Researcher: The target is an alkylhydroperoxidase family enzyme from Actinomycetes: MRMPPVEPSVLTGEQRQLDEHVRKMMSGLHMPFTSTDENGALIGPFPVMLRFPGLARPLLEWFTSVTSGGVLPARVREVAILTTGSRYGAAYELYSHSRVAAAVGLPSGVIAGLAAGRRPSELTSEEAVAHDVAARLHSGAPLPEALYRAAVDCFGETGTAELVFLIAQYASVAMVLNAYDVPVPADAG

The starting design is an 87-residue minibinder: SPNPEIIVAEMMSAGPEASALDYVVEVAERLIERGTPESGELESLARRAREALADPGAPPTRAVALLIELREIVRRMREGQLRRAGL

A model of the two together, with the target as the first chain:
């Protein structure tokens, strides 16, 4: 493991402060997935963040800004997140957000289809727009005018910006997860 | 030996109606047919995917877990192919 979890007992100074902040944030959100190992150490992207707090703090603030509320429905958010996680093959992101997606009411076939990199036919029109925006941005080209207009029609100017920043934020997390080959929890079956 | 990532990509484009679990089985079986040191893991994966297909009570996240495992196996297969080829 390139970036093993850091046992809480050996955290020092800024690492301990960041660890406490993350735990408080995660507890308040009641996330339906495992975020600590058997020693109580944070897992996922957090071992890297704890080791490089100066690089990680802006990214954590970005996470907070897109998770602390907004105009996008929860299902729309999870469609965009799973599309992003699938595009990058980010195992922990797919693991954690498949559980969040289930908790917010996405059907199992939709969750699995998005994780497989498919466009489920059962998506609502707003969910389909969120999928298509995420998929198109990950292809590395500007959004077509018609797709941009569809996003604004569905979500307004504010919701479209929220969607774009959410997609970019989860793509950055996916890259960190992949750079450090972050595994899923051993017993998270 | 063909790049197993290409096999995965071709199967992803084959059609949207197959369930994610059907996809796992089909990819694993195709990769086993080509011969690989990972065949035992792929056989176990395909068996567990078939068991999930037959289980109406399977949680929605099981297919995702099996997909994650498939992608990891394919990544290791490719790394092994490149190493044996001196790349």

How does it sit?

Modeller: Every structure and outcome here is computed, with nothing measured in an assay. The binder's fourth helix lays T61, V64, L67 and I68 against a patch including the target's L94, Y95, S98 and A115, while its R71 and R75 add polar contacts. Binder M12, G15 and A20 meet the target between A112 and R118. Mutations are always in the binder, and each design is compared with the best so far, the reference.

Researcher: T61 rests on target S98 and R99, and R75 forms a salt bridge with target D181. Is T61S/R75K bad news for binding?

Modeller: Yes, very bad news in the prediction. No reliable pose emerges. Losing threonine's methyl group or arginine's reach could be responsible.

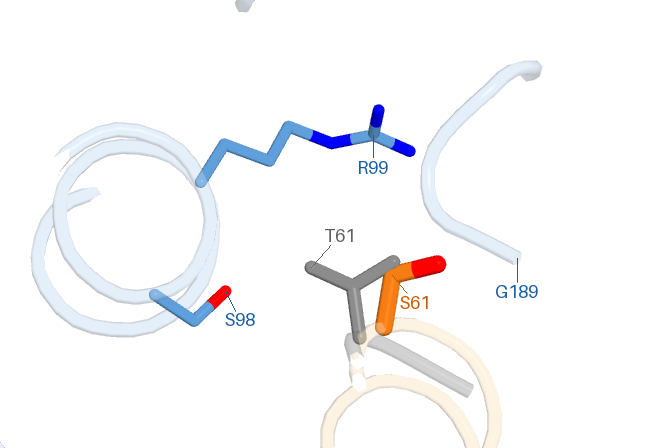
T61S beside target S98, R99 and G189, with the old side chain gray, the new one orange and target residues blue. Here and below, any dashes link polar atoms that lie close in one sampled model; the discussion ignores those that don't recur across predictions.

Researcher: M12 lies against target A116 and G117, while A63 grazes A112. Does M12N/A63F make a weaker binder?

Modeller: Yes, predicted weaker. N12 only brushes target A116 and R118, F63 still grazes A112, and binder G15 loses its hydrogen bond to R118. Asparagine may be too short and polar to replace methionine.

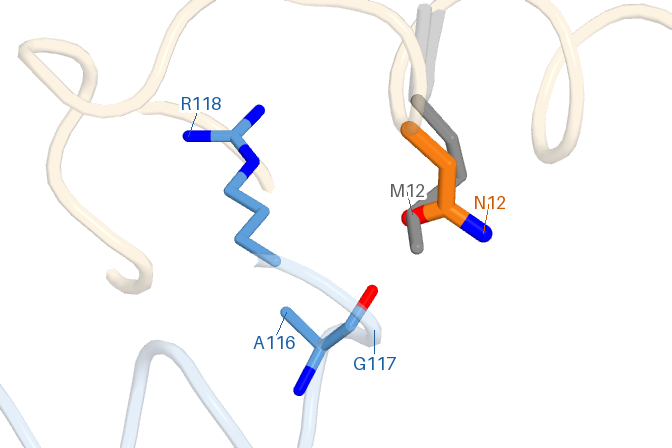
M12N beside target A116, G117 and R118.

Researcher: R71 hydrogen-bonds to target S86 and the A115 backbone. Would R71I make binding worse or better?

Modeller: Far worse, as modelled. The binder finds no dependable placement, probably because isoleucine's side chain can make neither bond.

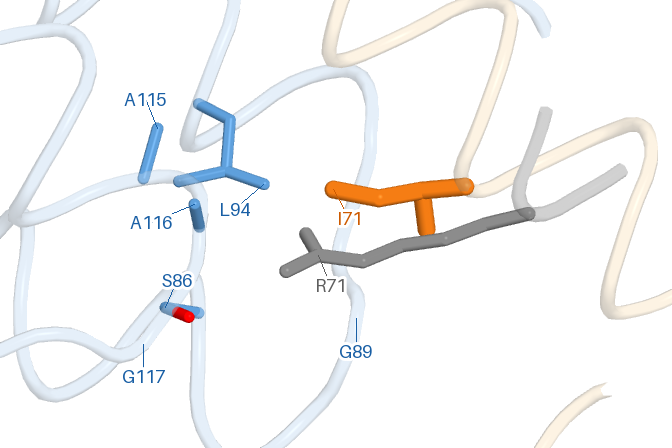
R71I beside target S86, L94 and A115.

Researcher: A18 skims target R118, and A20 sits on A112. Is A18L/A20M bad news?

Modeller: Yes, predicted binding falls sharply. There is no trustworthy pose to explain it, though two larger side chains might crowd this edge.

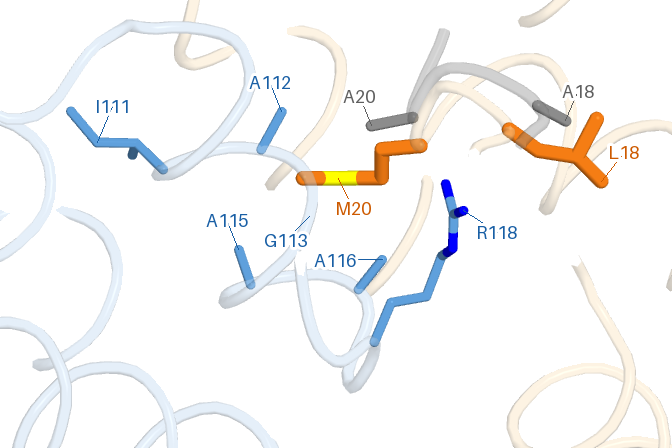
A18L/A20M near target A112, A116 and R118.

Researcher: I68 nestles among target A91, L94, Y95 and V184. Does I68L/R71Y, which also replaces the arginine bonded to S86 and A115, weaken binding?

Modeller: Yes, it is computed to be far weaker, with no settled pose. Losing R71 could suffice, so leucine's effect is unknown.

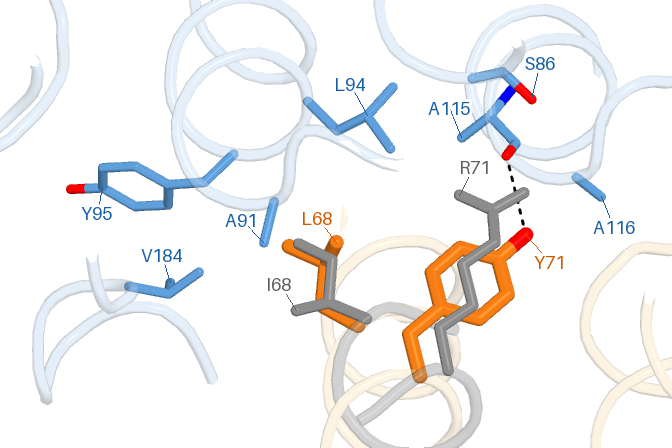
I68L/R71Y among target S86, L94, Y95 and A115.

Researcher: V64 touches target L94, S98 and A115. Would V64L/R71H, again replacing that arginine, be worse or better?

Modeller: Far worse in the prediction, and the placement is uncertain. Histidine probably cannot reach arginine's partners, though V64L may contribute.

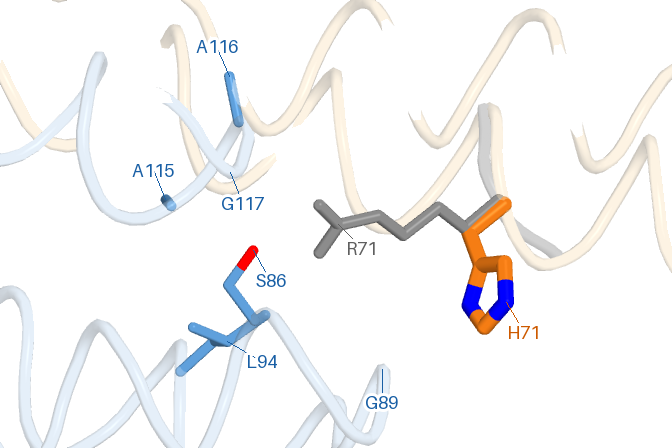
R71H laid onto the reference pose, near target S86 and A115.

Researcher: Loop residues P16 and A18 both brush target R118. Is P16Y/A18L bad news?

Modeller: Yes, modelled binding is worse. Y16 still only brushes R118, and L18 gains a backbone hydrogen bond to it while G15 loses one. The binder's loop may rearrange unfavorably.

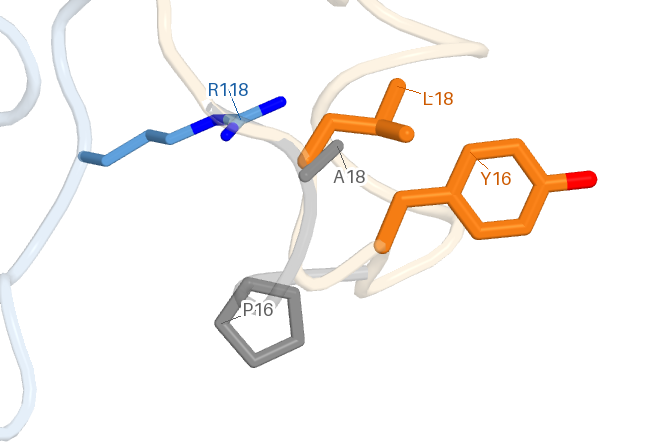
P16Y/A18L beside target R118, with the old binder laid onto the new pose.

Researcher: Does A18L/I68M, changing that light R118 contact and the isoleucine against target L94 and Y95, weaken binding?

Modeller: Yes, greatly, by prediction, leaving no convincing pose. A18L retained a pose alongside P16Y, so I suspect flexible methionine fits poorly, though it isn't isolated.

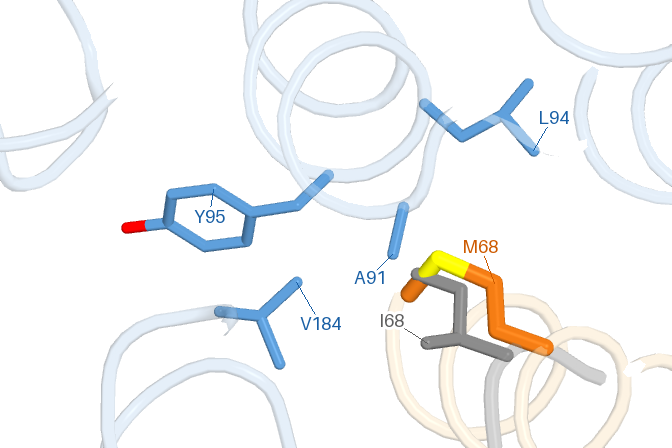
I68M among target A91, L94, Y95 and V184.

Researcher: G15 has a backbone hydrogen bond to target R118, and A65 has no lasting contact. Would G15N/A65D be worse or better?

Modeller: Far better, as predicted, and it becomes the reference. N15 keeps the bond. D65 forms a salt bridge with target R99, contacts A188 and G189, and hydrogen-bonds to the G189 backbone. Pairing opposite charges plausibly explains the gain, although neither mutation appears alone.

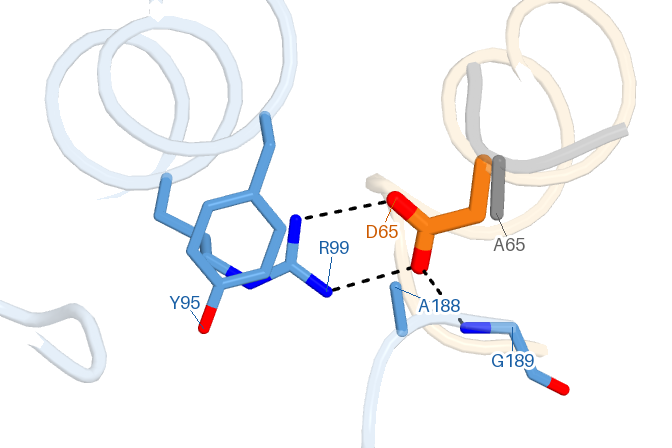
A65D beside target Y95, R99, A188 and G189.

Researcher: A63 grazes target A112, and V64 now fits against L94, S98, I111 and A115. Is A63F/V64Y bad news?

Modeller: Yes, the computed loss is large. F63 has no stable contact, and Y64 meets target S98, S108, I111 and A112, leaving L94 and A115. Binder T61 and I68 also lose some packing, suggesting tyrosine is too bulky.

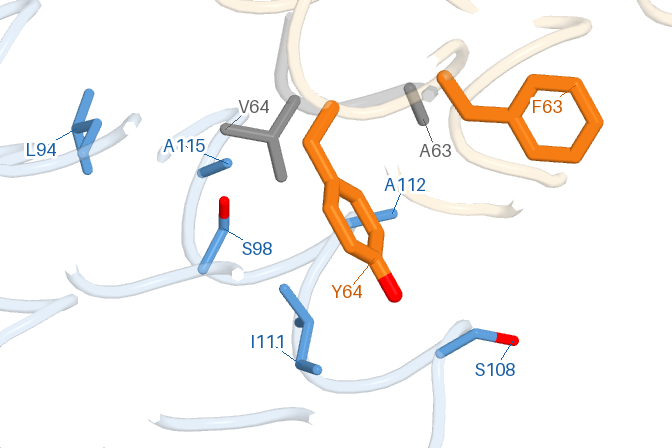
A63F/V64Y near target L94, S98, I111 and A112.

Researcher: N15 bonds through its backbone to target R118, and A63 still skims A112. Does N15D/A63Y weaken binding?

Modeller: Yes, it is expected to. Y63 settles against A112, but D15 loses the R118 bond, which may outweigh the added packing.

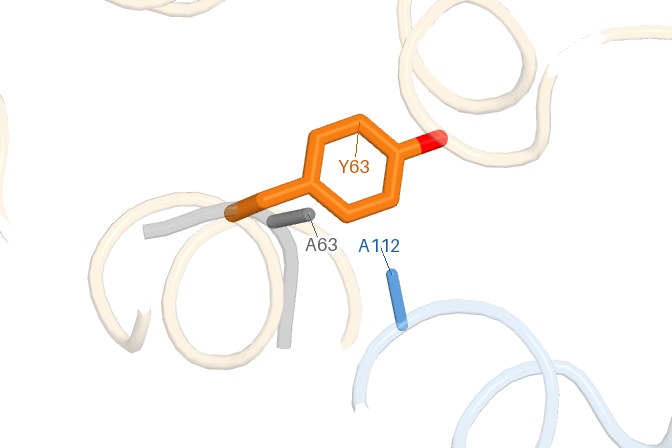
A63Y beside target A112.

Researcher: S13, in the first helix, has no persistent target contact. Would S13T be worse or better?

Modeller: Neither, with predicted binding about the same, so the reference stays. T13 also lacks a steady partner, which probably explains it.

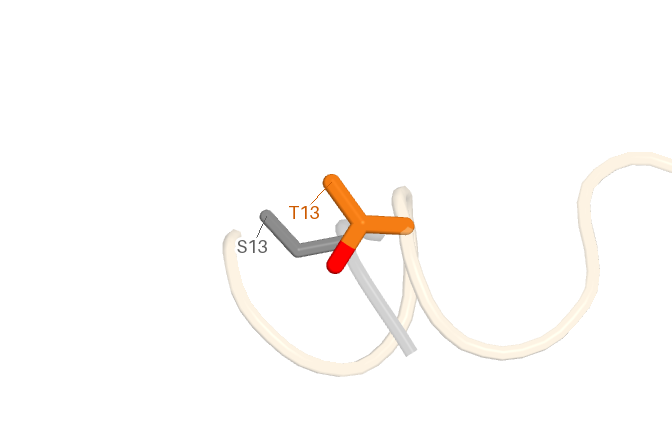
S13T, with no target residue close enough to draw.

Researcher: A20, in the second helix, rests on target A112. Is A20V bad news?

Modeller: No, good news in the prediction, and it joins the reference. V20 still rests on A112, perhaps filling the space better without methionine's length. However, binder N15 and R71 lose their bonds to target R118 and S86 respectively, so the contacts don't readily explain the gain.

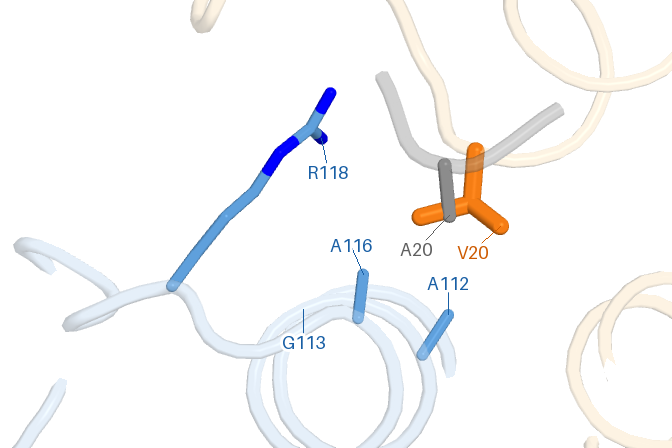
A20V beside target A112, G113 and A116.

Researcher: I68 now contacts target L94, Y95 and V184. Does I68K make a weaker binder?

Modeller: Yes, far weaker as modelled, without a credible pose. Placing a charge against that hydrophobic patch is probably costly.

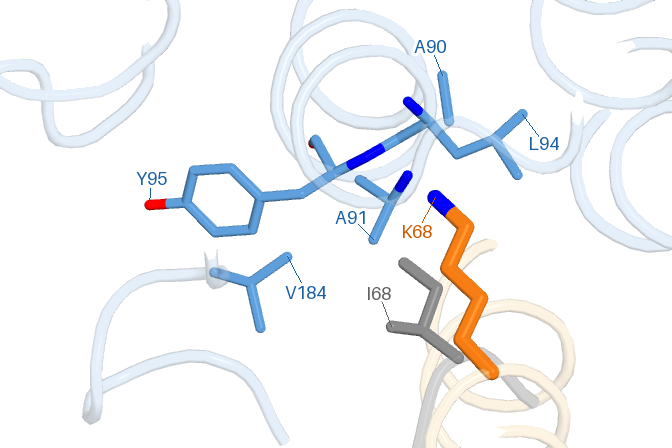
I68K laid onto the reference pose, near target L94, Y95 and V184.

Researcher: Neither S13 nor second-helix Y23 consistently touches the target. Would S13T/Y23V be worse or better?

Modeller: Better, by prediction, and both carry forward. T13 just brushes target G117, and V23 brushes R118. Binder M12 trades packing on R118 for a backbone hydrogen bond, N15 regains its own, and V20 reaches target A116. Since S13T alone was neutral earlier, Y23V is the likelier cause, perhaps letting this edge settle.

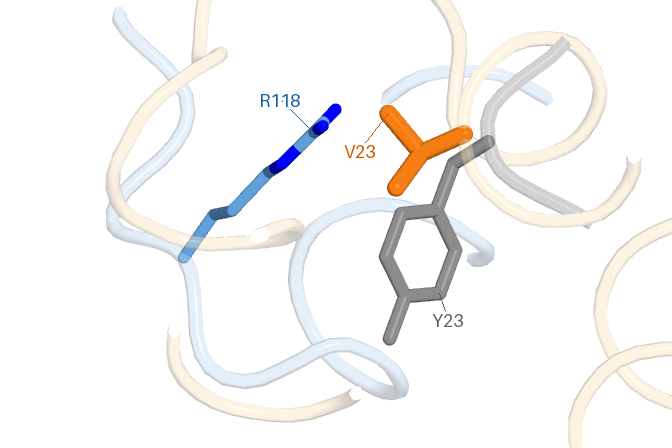
Y23V near target R118.

Researcher: A18 now has a backbone hydrogen bond to target R118, and I68 touches A91, L94, Y95 and V184. Is A18G/I68E bad news?

Modeller: Yes, computed binding is worse. G18 keeps the bond, but E68 retains only L94, and binder V20 loses target A116. Glutamate probably suits the nonpolar patch poorly, and glycine may loosen the loop.

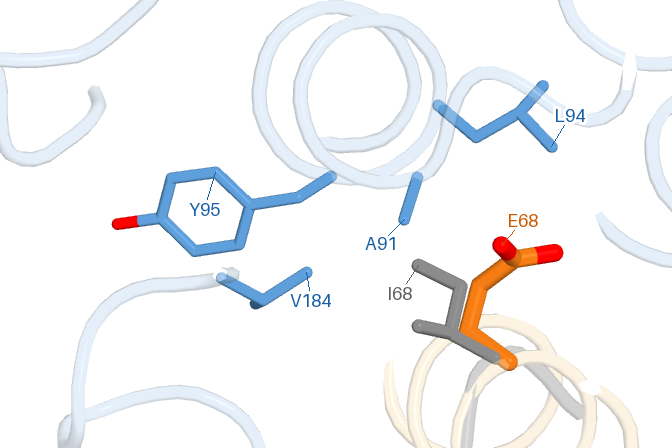
I68E among target A91, L94, Y95 and V184.

Researcher: N15 hydrogen-bonds to target R118, which P16 grazes. Does N15Y/P16K weaken binding?

Modeller: No, predicted binding is essentially unchanged, and the reference stands. Y15 keeps the bond and K16 the glancing contact. A bond made through the backbone can presumably tolerate different side chains.

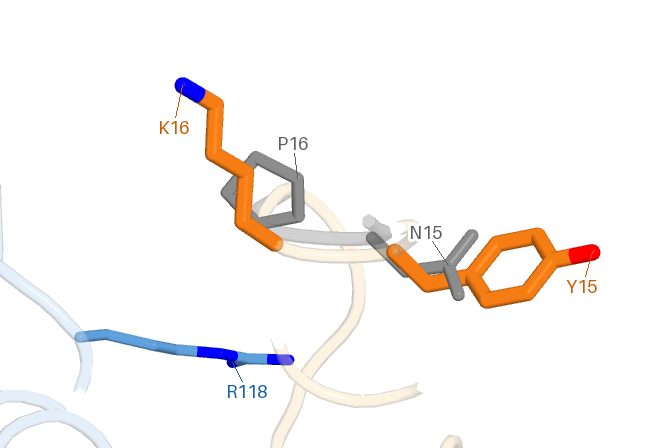
N15Y/P16K beside target R118.

Researcher: Which design is best overall?

Modeller: S13T/G15N/A20V/Y23V/A65D, predicted to bind far better than the start, with a confidently modelled interface: SPNPEIIVAEMMTANPEASVLDVVVEVAERLIERGTPESGELESLARRAREALADPGAPPTRAVDLLIELREIVRRMREGQLRRAGL

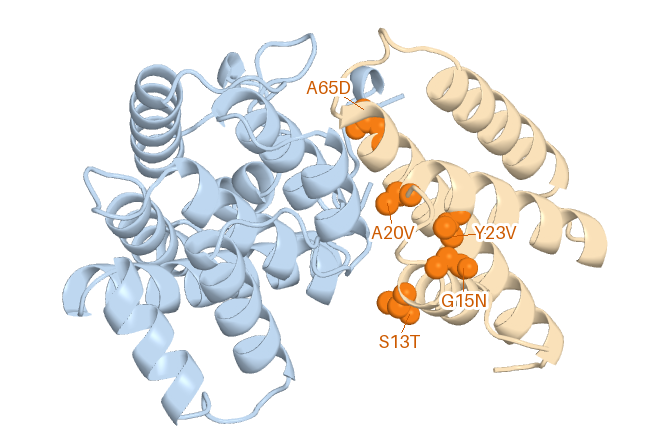
The final complex, with the target pale blue, the binder pale orange and side chains differing from the start as orange spheres.

Researcher: What does this target want from a binder?

Modeller: The predictions favor a helix with compact hydrophobic side chains: binder V64 and I68 around target L94, with L67 against A115 and A116. Around these, they favor binder R71 bonding to the target's A115 backbone and D65 pairing with R99. Binder T61 and R75, the partner of target D181, seem worth keeping, though they were only changed together.

At the edge, they favor M12 and V20 against target A116, probably a small residue at binder position 23, and backbone hydrogen bonds to target R118. They disfavor replacing R71, putting charge at 68 and, less certainly because those mutations came in pairs, adding bulk at 64 or 18.